# Reading mutations in an antibody Fv modelled against Snaclec 5-like

The starting design is an antibody Fv that sits across a helix of its target, Snaclec 5-like from Percomorphaceae. All structures and outcomes here are computed predictions, and none is measured. Numbering runs sequentially along each chain, without an antibody numbering scheme.

Target: MNKITVEEKKSWEGALEYCRENYTDLTSLLTETELLLATEGIQKDHISDRVWIGLRYLGDRWLWVNGEPLEYKAWPQGGDQDHQCPIRKRCGALTKEGVWENWDCWDKLNFICI

Starting design: VH: QVQLQESGPGLVKPSETLSLTCTVSGFSVSSHNMHWVRQAPGKGLEWLGVIYKNGTTSYNTPFTSRLTISVDTSKNQFSLKLSSVTAADTAVYYCARSKKLAFDHWGQGTLVTVSS VL: EIVLTQSPDFQSVTPKEKVTITCRASQSVDDDLHWYQQKPDQSPKLLIKHASTLESGIPSRFSGSGSGTDFTLTINSLEAEDAATYYCQQSPGITRTFGQGTKLEIK

Predicted starting complex, target first:
């Protein structure tokens, strides 16, 4: 496990570029264990309520930008709904509650690199 | 010592594919994000795209349908292909590496002219 | 796309004077703005990274300042060898963009 919660706040694209420059990529969360560990890693008060992860809506589907298959999902209850999001909410975030949300890609949030 | 060197044909016919290679030394091409930047004669710098350390690419919007950037780690090279060229693609082409998001090393540039 | 607008486009300057070049971003880039020098027939050379950090080997007469949308490159005692075109570049978006350039000539 070499996931790093970055304490700077950036837009989703800024976070992606930061991770790809300084580490490997914006993180994926492929298992419940990874989700739980990442969720614990974002609990400090100065970390934003949502953090960017490598989840993006492109080509009419959600995908991990690092190329990992999107099989494990942690959307809130009712998980097949309005993730067909408007153009500004096509980026995925992890919440302190341990679920994913589609979010405004321009919002400046903390983020997790791998 | 870090060096980057562009190579490829200086003349390309309209509608054909411009193909360039950047050979790097002093570092592994897979250890940094690698970029292509061009400069039309008498004009400013234009970023074309990047190939990331993890092998994924991102391209500047006007080029998404025509540009391919690829890497050959065994030769310590990365390359550019730009299809369907026109006179507007005449420029000096630079390869560059980034470190902490700045372009810290550049090739010397190679002029590519698109002409019948 | 983040547009960078430099000012002035051109400046004729006297050696030993202080020169100031500005770069204005269409939206905040935090401190992720970098400055390059390009002399005629040469490739660009990194001068300043992250708004204010001087690149190794660059003379201390060069300095940078600013954050957010307004940035300044300063040459604090111009040398004749500083005649060149200067570009700012932003990095926080996926699409990198450059300013249009500022050309300095020696009087």
């Amino acid at each position: 496990m070499n996931k790093i919660t970055v304490e700077e706040k950036k837009s989703w694209e800024g976070a992606l570029e930061y991770c790809r420059e300084n580490y490997t990529d914006l993180t994926s969360l492929l298992t419940e264990t990874e989700l739980l560990l990442a969720t614990e890693g974002i609990q400090k008060d100065h970390i934003s309520d949502r953090v960017w992860i490598g989840l993006r809506y492109l080509g009419d589907r959600w995908l991990w930008v690092n190329g990992e298959p999107l099989e494990y999902k942690a959307w809130p209850q009712g998980g097949d709904q309005d993730h067909q999001c408007p153009i500004r909410k096509r980026c995925g975030a992890l919440t302190k509650e341990g679920v994913w949300e589609n979010w405004d890609c321009w919002d400046k949030l903390n983020f997790i690199c791998i | 010592q870090v060096q980057l060197q562009e190579s490829g044909p200086g003349l390309v016919k309209p509608s054909e594919t411009l193909s360039l290679t950047c050979t790097v030394s002093g570092f592994s091409v897979s250890s940094h994000n690698m970029h292509w930047v061009r400069q039309a004669p008498g004009k400013g710098l234009e970023w074309l795209g990047v190939i990331y350390k993890n092998g994924t690419t991102s391209y500047n919007t006007p080029f998404t349908s025509r540009l391919t950037i690829s890497v050959d780690t065994s030769k310590n090279q990365f390359s550019l292909k730009l299809s369907s060229v026109t006179a507007a693609d005449t420029a000096v082409y630079y390869c560059a590496r980034s470190k902490k998001l700045a372009f810290d090393h550049w090739g010397q540039g190679t002029l590519v002219t698109v002409s019948s | 796309e983040i547009v960078l607008t430099q000012s002035p486009d051109f400046q004729s300057v006297t050696p030993k004077e202080k020169v100031t070049i500005t770069c204005r971003a269409s939206q905040s880039v935090d401190d992720d703005l970098h400055w390059y020098q390009q002399k005629p027939d040469q490739s660009p050379k990194l001068l300043i990274k992250h708004a204010s950090t001087l690149e190794s080997g660059i003379p201390s007469r060069f300095s940078g300042s600013g954050s957010g949308t307004d940035f300044t490159l300063t040459i604090n005692s111009l040398e004749a060898e500083d005649a060149a075109t200067y570009y700012c570049q932003q990095s926080p978006g996926i699409t990198r963009t450059f300013g249009q350039g500022t050309k300095l000539e020696i009087k």

Target E21 takes hydrogen bonds from heavy-chain N33 and S98 and from the backbone of heavy-chain residues 99 to 101. One helical turn away, target E17 meets heavy-chain Y52 and forms a salt bridge with light-chain R96. Light-chain P92 and I94 also lie along the helix, while light-chain D30 and D32 pair with target K108 and K10, respectively. This design is the first to serve as the current lead.

## L to K at heavy-chain position 101

Problem: True or false: this mutation is predicted to cost some binding.

Solution: True, predicted binding falls. In CDR-H3, L101 rests against target E17 and E21. Lysine might seem suited to two glutamates, but the mutant has no reliable pose, suggesting that nonpolar contact with their carbon stems matters more than opposite charge.

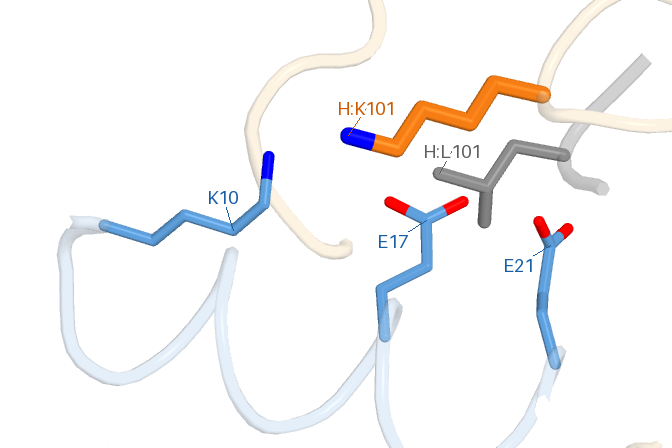
L to K at heavy-chain position 101, with the old side chain gray, the new one orange, and target K10, E17 and E21 blue. These views use one predicted model apiece and draw its polar contacts as dashes; the text counts only contacts that most of the models share.

## L to N at heavy-chain position 101

Problem: Evaluate asparagine here: is the predicted binder better, worse or equivalent?

Solution: Worse, by prediction, so leucine stays. The mutant cannot be placed with confidence. Asparagine is shorter and polar, and probably covers target E17 and E21 less well.

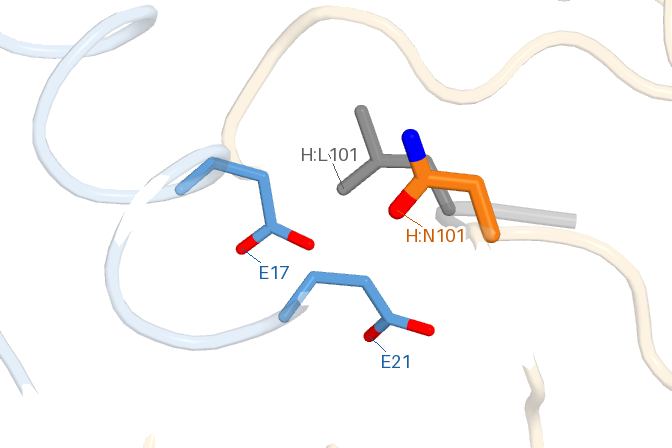
L to N at heavy-chain position 101, beside target E17 and E21.

## S to K at heavy-chain position 98, Q to M at light-chain position 27

Problem: Would this mutant be expected to outcompete the current lead?

Solution: No, it is predicted to lose. In the lead, heavy-chain S98 hydrogen-bonds to target E21 and light-chain Q27 leans on target W106. The mutant's pose is uncertain. A long lysine may crowd the loop around E21, but neither mutation is tested alone.

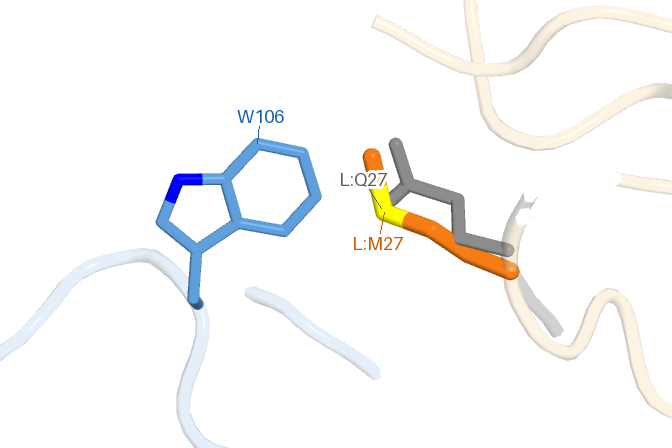
Q to M at light-chain position 27, overlaid on the lead's pose near target W106.

## S to R at heavy-chain position 98, L to M at heavy-chain position 101

Problem: True or false: this pair weakens modelled binding.

Solution: True, modelled binding weakens. Both original residues touch target E21, and no dependable pose emerges for their replacements. Arginine may be too large for serine's place, or flexible methionine may fit less snugly than leucine.

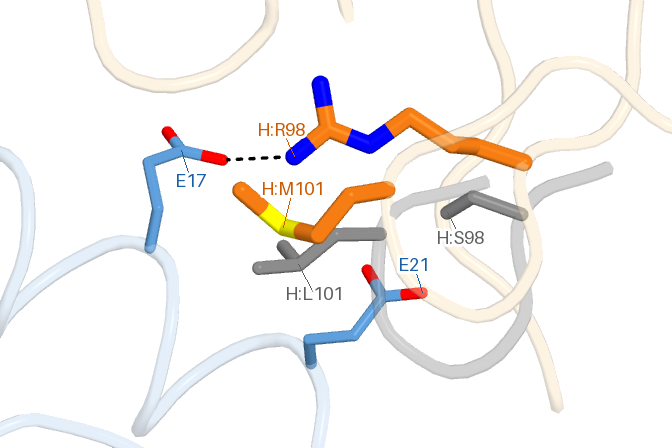
S to R at heavy-chain position 98 and L to M at 101, with target E17 and E21.

## K to Q at heavy-chain position 99

Problem: Does glutamine make a better, worse or equivalent predicted binder?

Solution: A better predicted binder, which becomes the current lead. Either residue reaches target E21 through its backbone, a bond that needs no particular side chain. The mutation removes a positive charge from CDR-H3, but the unchanged contact does not explain the gain.

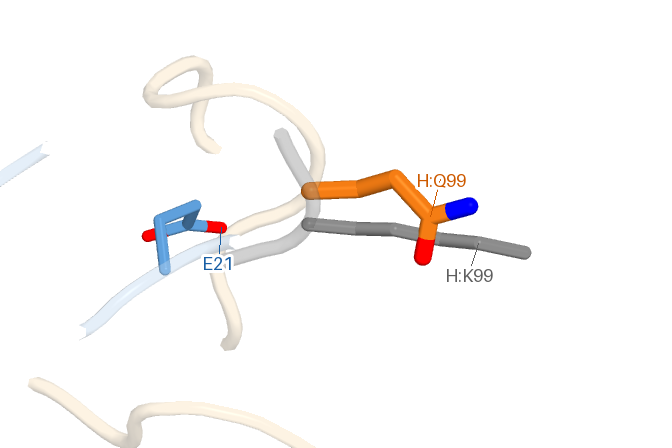
K to Q at heavy-chain position 99, beside target E21.

## Q to K at heavy-chain position 99, K to N at heavy-chain position 100, T to L at light-chain position 95

Problem: Would this triple mutant be expected to beat the current lead to the target?

Solution: Yes, it is predicted to win, and all three mutations carry forward. Heavy-chain residues 99 and 100 keep their backbone bonds to target E21, while light-chain residue 95 has no lasting target contact before or after. Since restoring K99 undoes a favorable change, the benefit probably comes from one or both of the others, for reasons the contacts do not show.

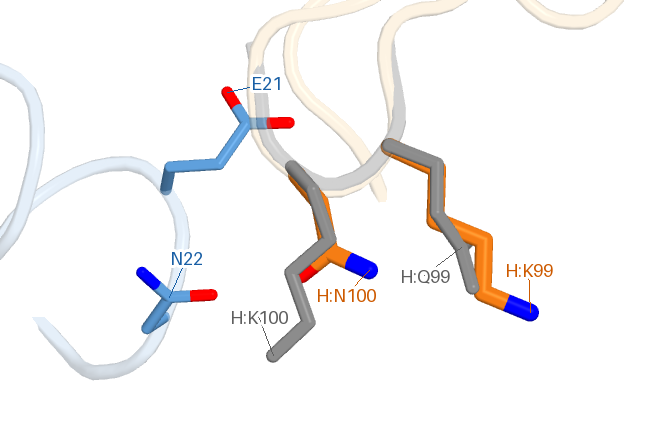
Q to K at heavy-chain position 99 and K to N at 100, with target E21 and N22.

## T to S at heavy-chain position 56

Problem: True or false: serine here is expected to sacrifice some binding.

Solution: False; predicted binding improves, and this mutant takes the lead. In CDR-H2, T56 hydrogen-bonds to target R20, whereas serine only grazes target R20 and V65. Losing a methyl group may let neighboring residues settle better, though the contacts alone do not account for the gain.

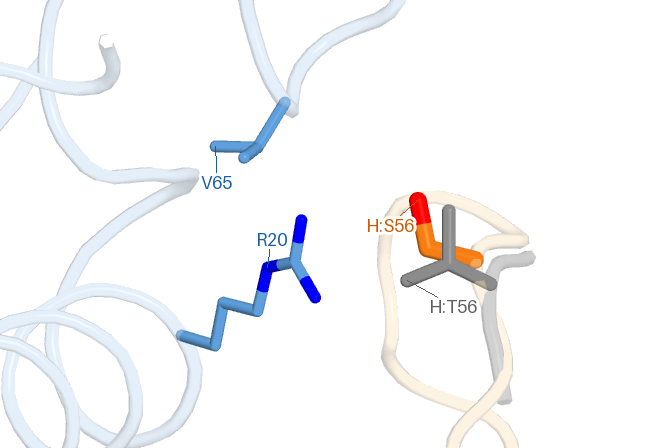
T to S at heavy-chain position 56, near target R20 and V65.

## K to E at heavy-chain position 53

Problem: Evaluate this charge reversal: better, worse or equivalent in prediction?

Solution: A far worse predicted binder, with no trustworthy pose. From CDR-H2, K53 hydrogen-bonds to the backbone of target R20, E21 and Y23, where the helix ends. Exposed carbonyl oxygens there suit a positive hydrogen-bond donor, and glutamate would probably be repelled.

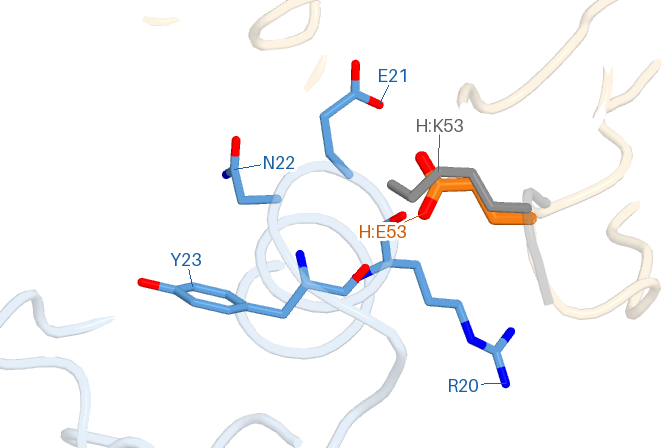
K to E at heavy-chain position 53, overlaid on the lead's pose with target R20, E21, N22 and Y23.

## N to L at heavy-chain position 33, Y to Q at heavy-chain position 52

Problem: Would this mutant displace the current lead in a modelled contest?

Solution: No, it is predicted to lose badly, and its placement is unresolved. In CDR-H1, N33 bonds to target E21 and the R20 backbone. In CDR-H2, Y52 bonds to target E17 and lies against E17 and R20. Leucine lacks the side-chain amide and glutamine lacks the ring, so either loss could be responsible.

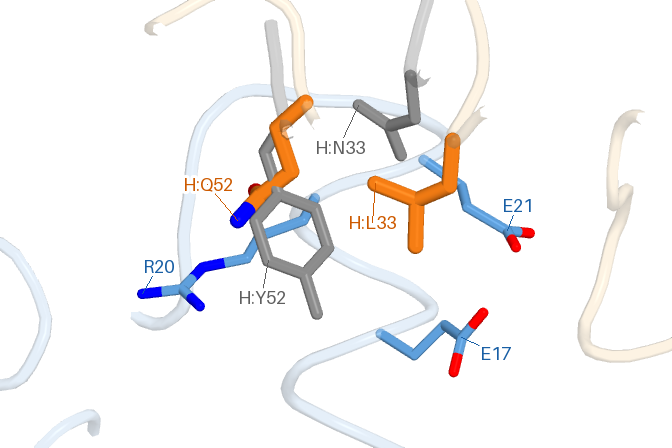
N to L at heavy-chain position 33 and Y to Q at 52, with target E17, R20 and E21.

## Y to S at heavy-chain position 52

Problem: True or false: exchanging these hydroxyl-bearing residues costs predicted binding.

Solution: True, and the predicted loss is large. No convincing pose remains. Serine is probably too short to put its hydroxyl where tyrosine's reaches target E17, and it offers no broad surface to target R20.

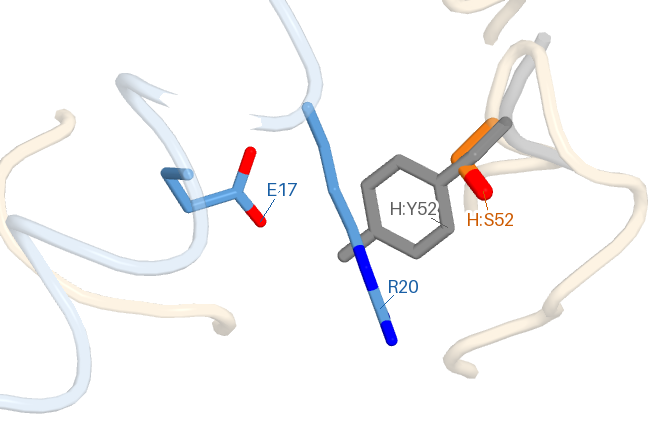
Y to S at heavy-chain position 52, beside target E17 and R20.

## N to W at heavy-chain position 33

Problem: Is the tryptophan mutant expected to bind better, worse or equally well?

Solution: It is expected to bind far worse, and it cannot be positioned reliably. Asparagine's compact amide links target E21 and the R20 backbone. A bulky indole is unlikely to reproduce both bonds and may push the helix away.

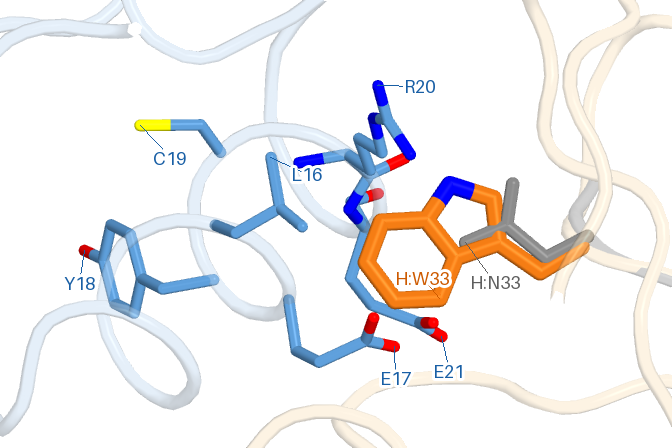
N to W at heavy-chain position 33, overlaid on the lead's pose along target L16 to E21.

## L to F at heavy-chain position 101

Problem: Would the phenylalanine mutant be expected to outcompete the current lead?

Solution: No, it is predicted to lose. F101 preserves leucine's contacts with target E17 and E21 and also touches target Y18. However, heavy-chain K53 loses its bond to the target Y23 backbone, and heavy-chain K99 loses its backbone bond to E21. The larger ring seems to gain contact by unsettling its neighbors.

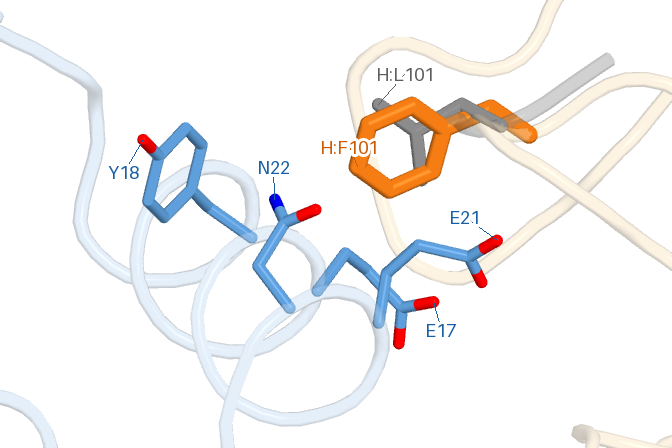
L to F at heavy-chain position 101, with target E17, Y18, E21 and N22.

## K to M at heavy-chain position 53, D to Q at light-chain position 30, I to K at light-chain position 94

Problem: True or false: together these reduce computed binding.

Solution: True, computed binding drops sharply, leaving no clear pose. Methionine cannot make heavy-chain K53's side-chain hydrogen bonds, and glutamine cannot form light-chain D30's salt bridge to target K108. Lysine adds charge where light-chain I94 nestles against target E13, L16 and E17. Each could hurt, but their shares are unknown.

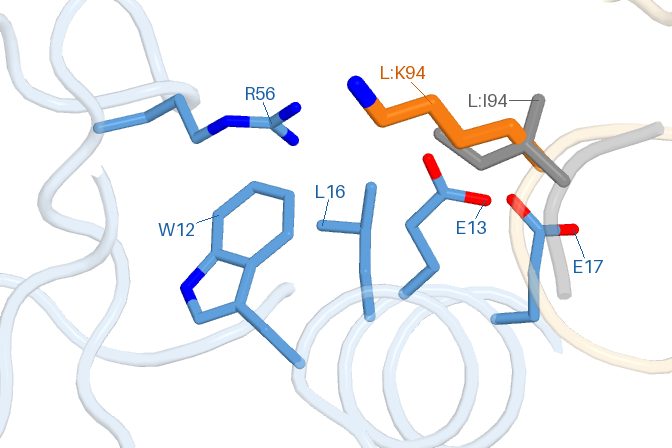
I to K at light-chain position 94, overlaid on the lead's pose with target W12, E13, L16, E17 and R56.

## S to T at heavy-chain position 98, K to E at heavy-chain position 99

Problem: Evaluate this pair: a better, worse or equivalent modelled binder?

Solution: A better modelled binder, and the new current lead. T98 retains a hydroxyl and the hydrogen bond to target E21. E99 still meets E21 through its backbone, which may be why a like charge is tolerated. Threonine's branching might steady the loop, but the contacts are unchanged and neither mutation can be credited alone.

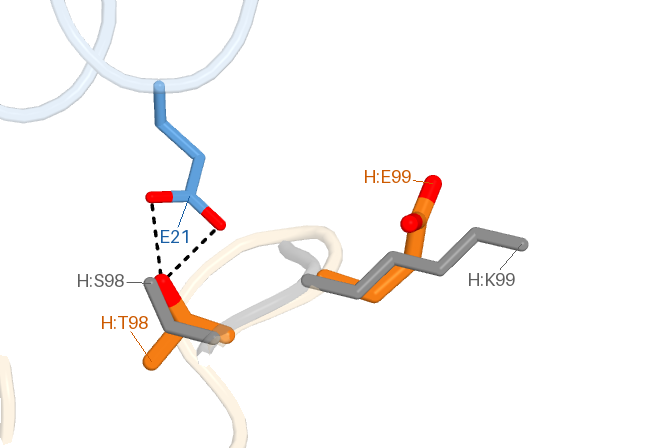
S to T at heavy-chain position 98 and K to E at 99, beside target E21.

## Y to N at heavy-chain position 52

Problem: Would asparagine here give a predicted edge over the current lead?

Solution: No, predicted binding is weaker, so tyrosine stays. N52 still rests against target R20 but neither bonds to nor covers target E17. Light-chain S28 gains a hydrogen bond to target K108, and light-chain R96 gains packing against E17, apparently too little to compensate.

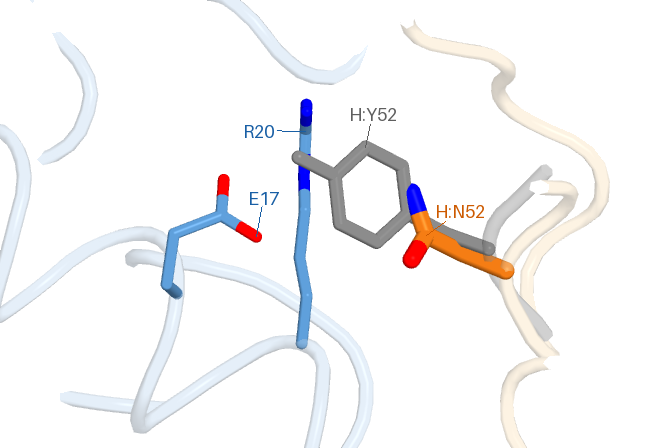
Y to N at heavy-chain position 52, beside target E17 and R20.

## The final design and what the target wants

The best design overall carries T to S at heavy-chain position 56, S to T at 98, K to E at 99 and K to N at 100, plus T to L at light-chain position 95. It is predicted to bind far better than the start, with a confidently modelled interface.

Final design: VH: QVQLQESGPGLVKPSETLSLTCTVSGFSVSSHNMHWVRQAPGKGLEWLGVIYKNGSTSYNTPFTSRLTISVDTSKNQFSLKLSSVTAADTAVYYCARTENLAFDHWGQGTLVTVSS VL: EIVLTQSPDFQSVTPKEKVTITCRASQSVDDDLHWYQQKPDQSPKLLIKHASTLESGIPSRFSGSGSGTDFTLTINSLEAEDAATYYCQQSPGILRTFGQGTKLEIK

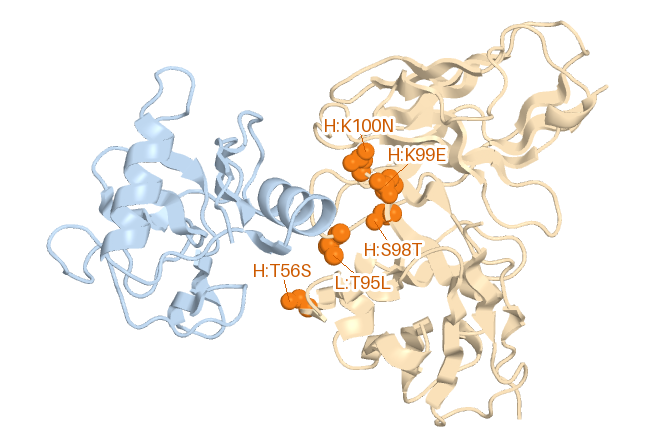
The final complex, with the target pale blue, the binder pale orange and side chains that differ from the start as orange spheres.

The predictions favor a close fit around target E17, R20 and E21. On the heavy chain, that means a small amide at 33, tyrosine at 52, a positive donor at 53, a small hydroxyl-bearing residue at 98 and leucine at 101. Serine is preferred to threonine at 56. Positions 99 and 100 bond through their backbones and allow some side-chain variety.

Around this core, heavy-chain N54 bonds to target T24 and D25. The light chain supplies acids at 30 and 32 for the target's lysines, P92 and I94 along the helix, and R96 for target E17, although none of these is tested alone.

The predictions disfavor polar or aromatic replacements for heavy-chain L101, smaller residues at 52, bulk at 33 and negative charge at 53. Long basic residues at 98 also look unfavorable, though they appear only alongside other mutations.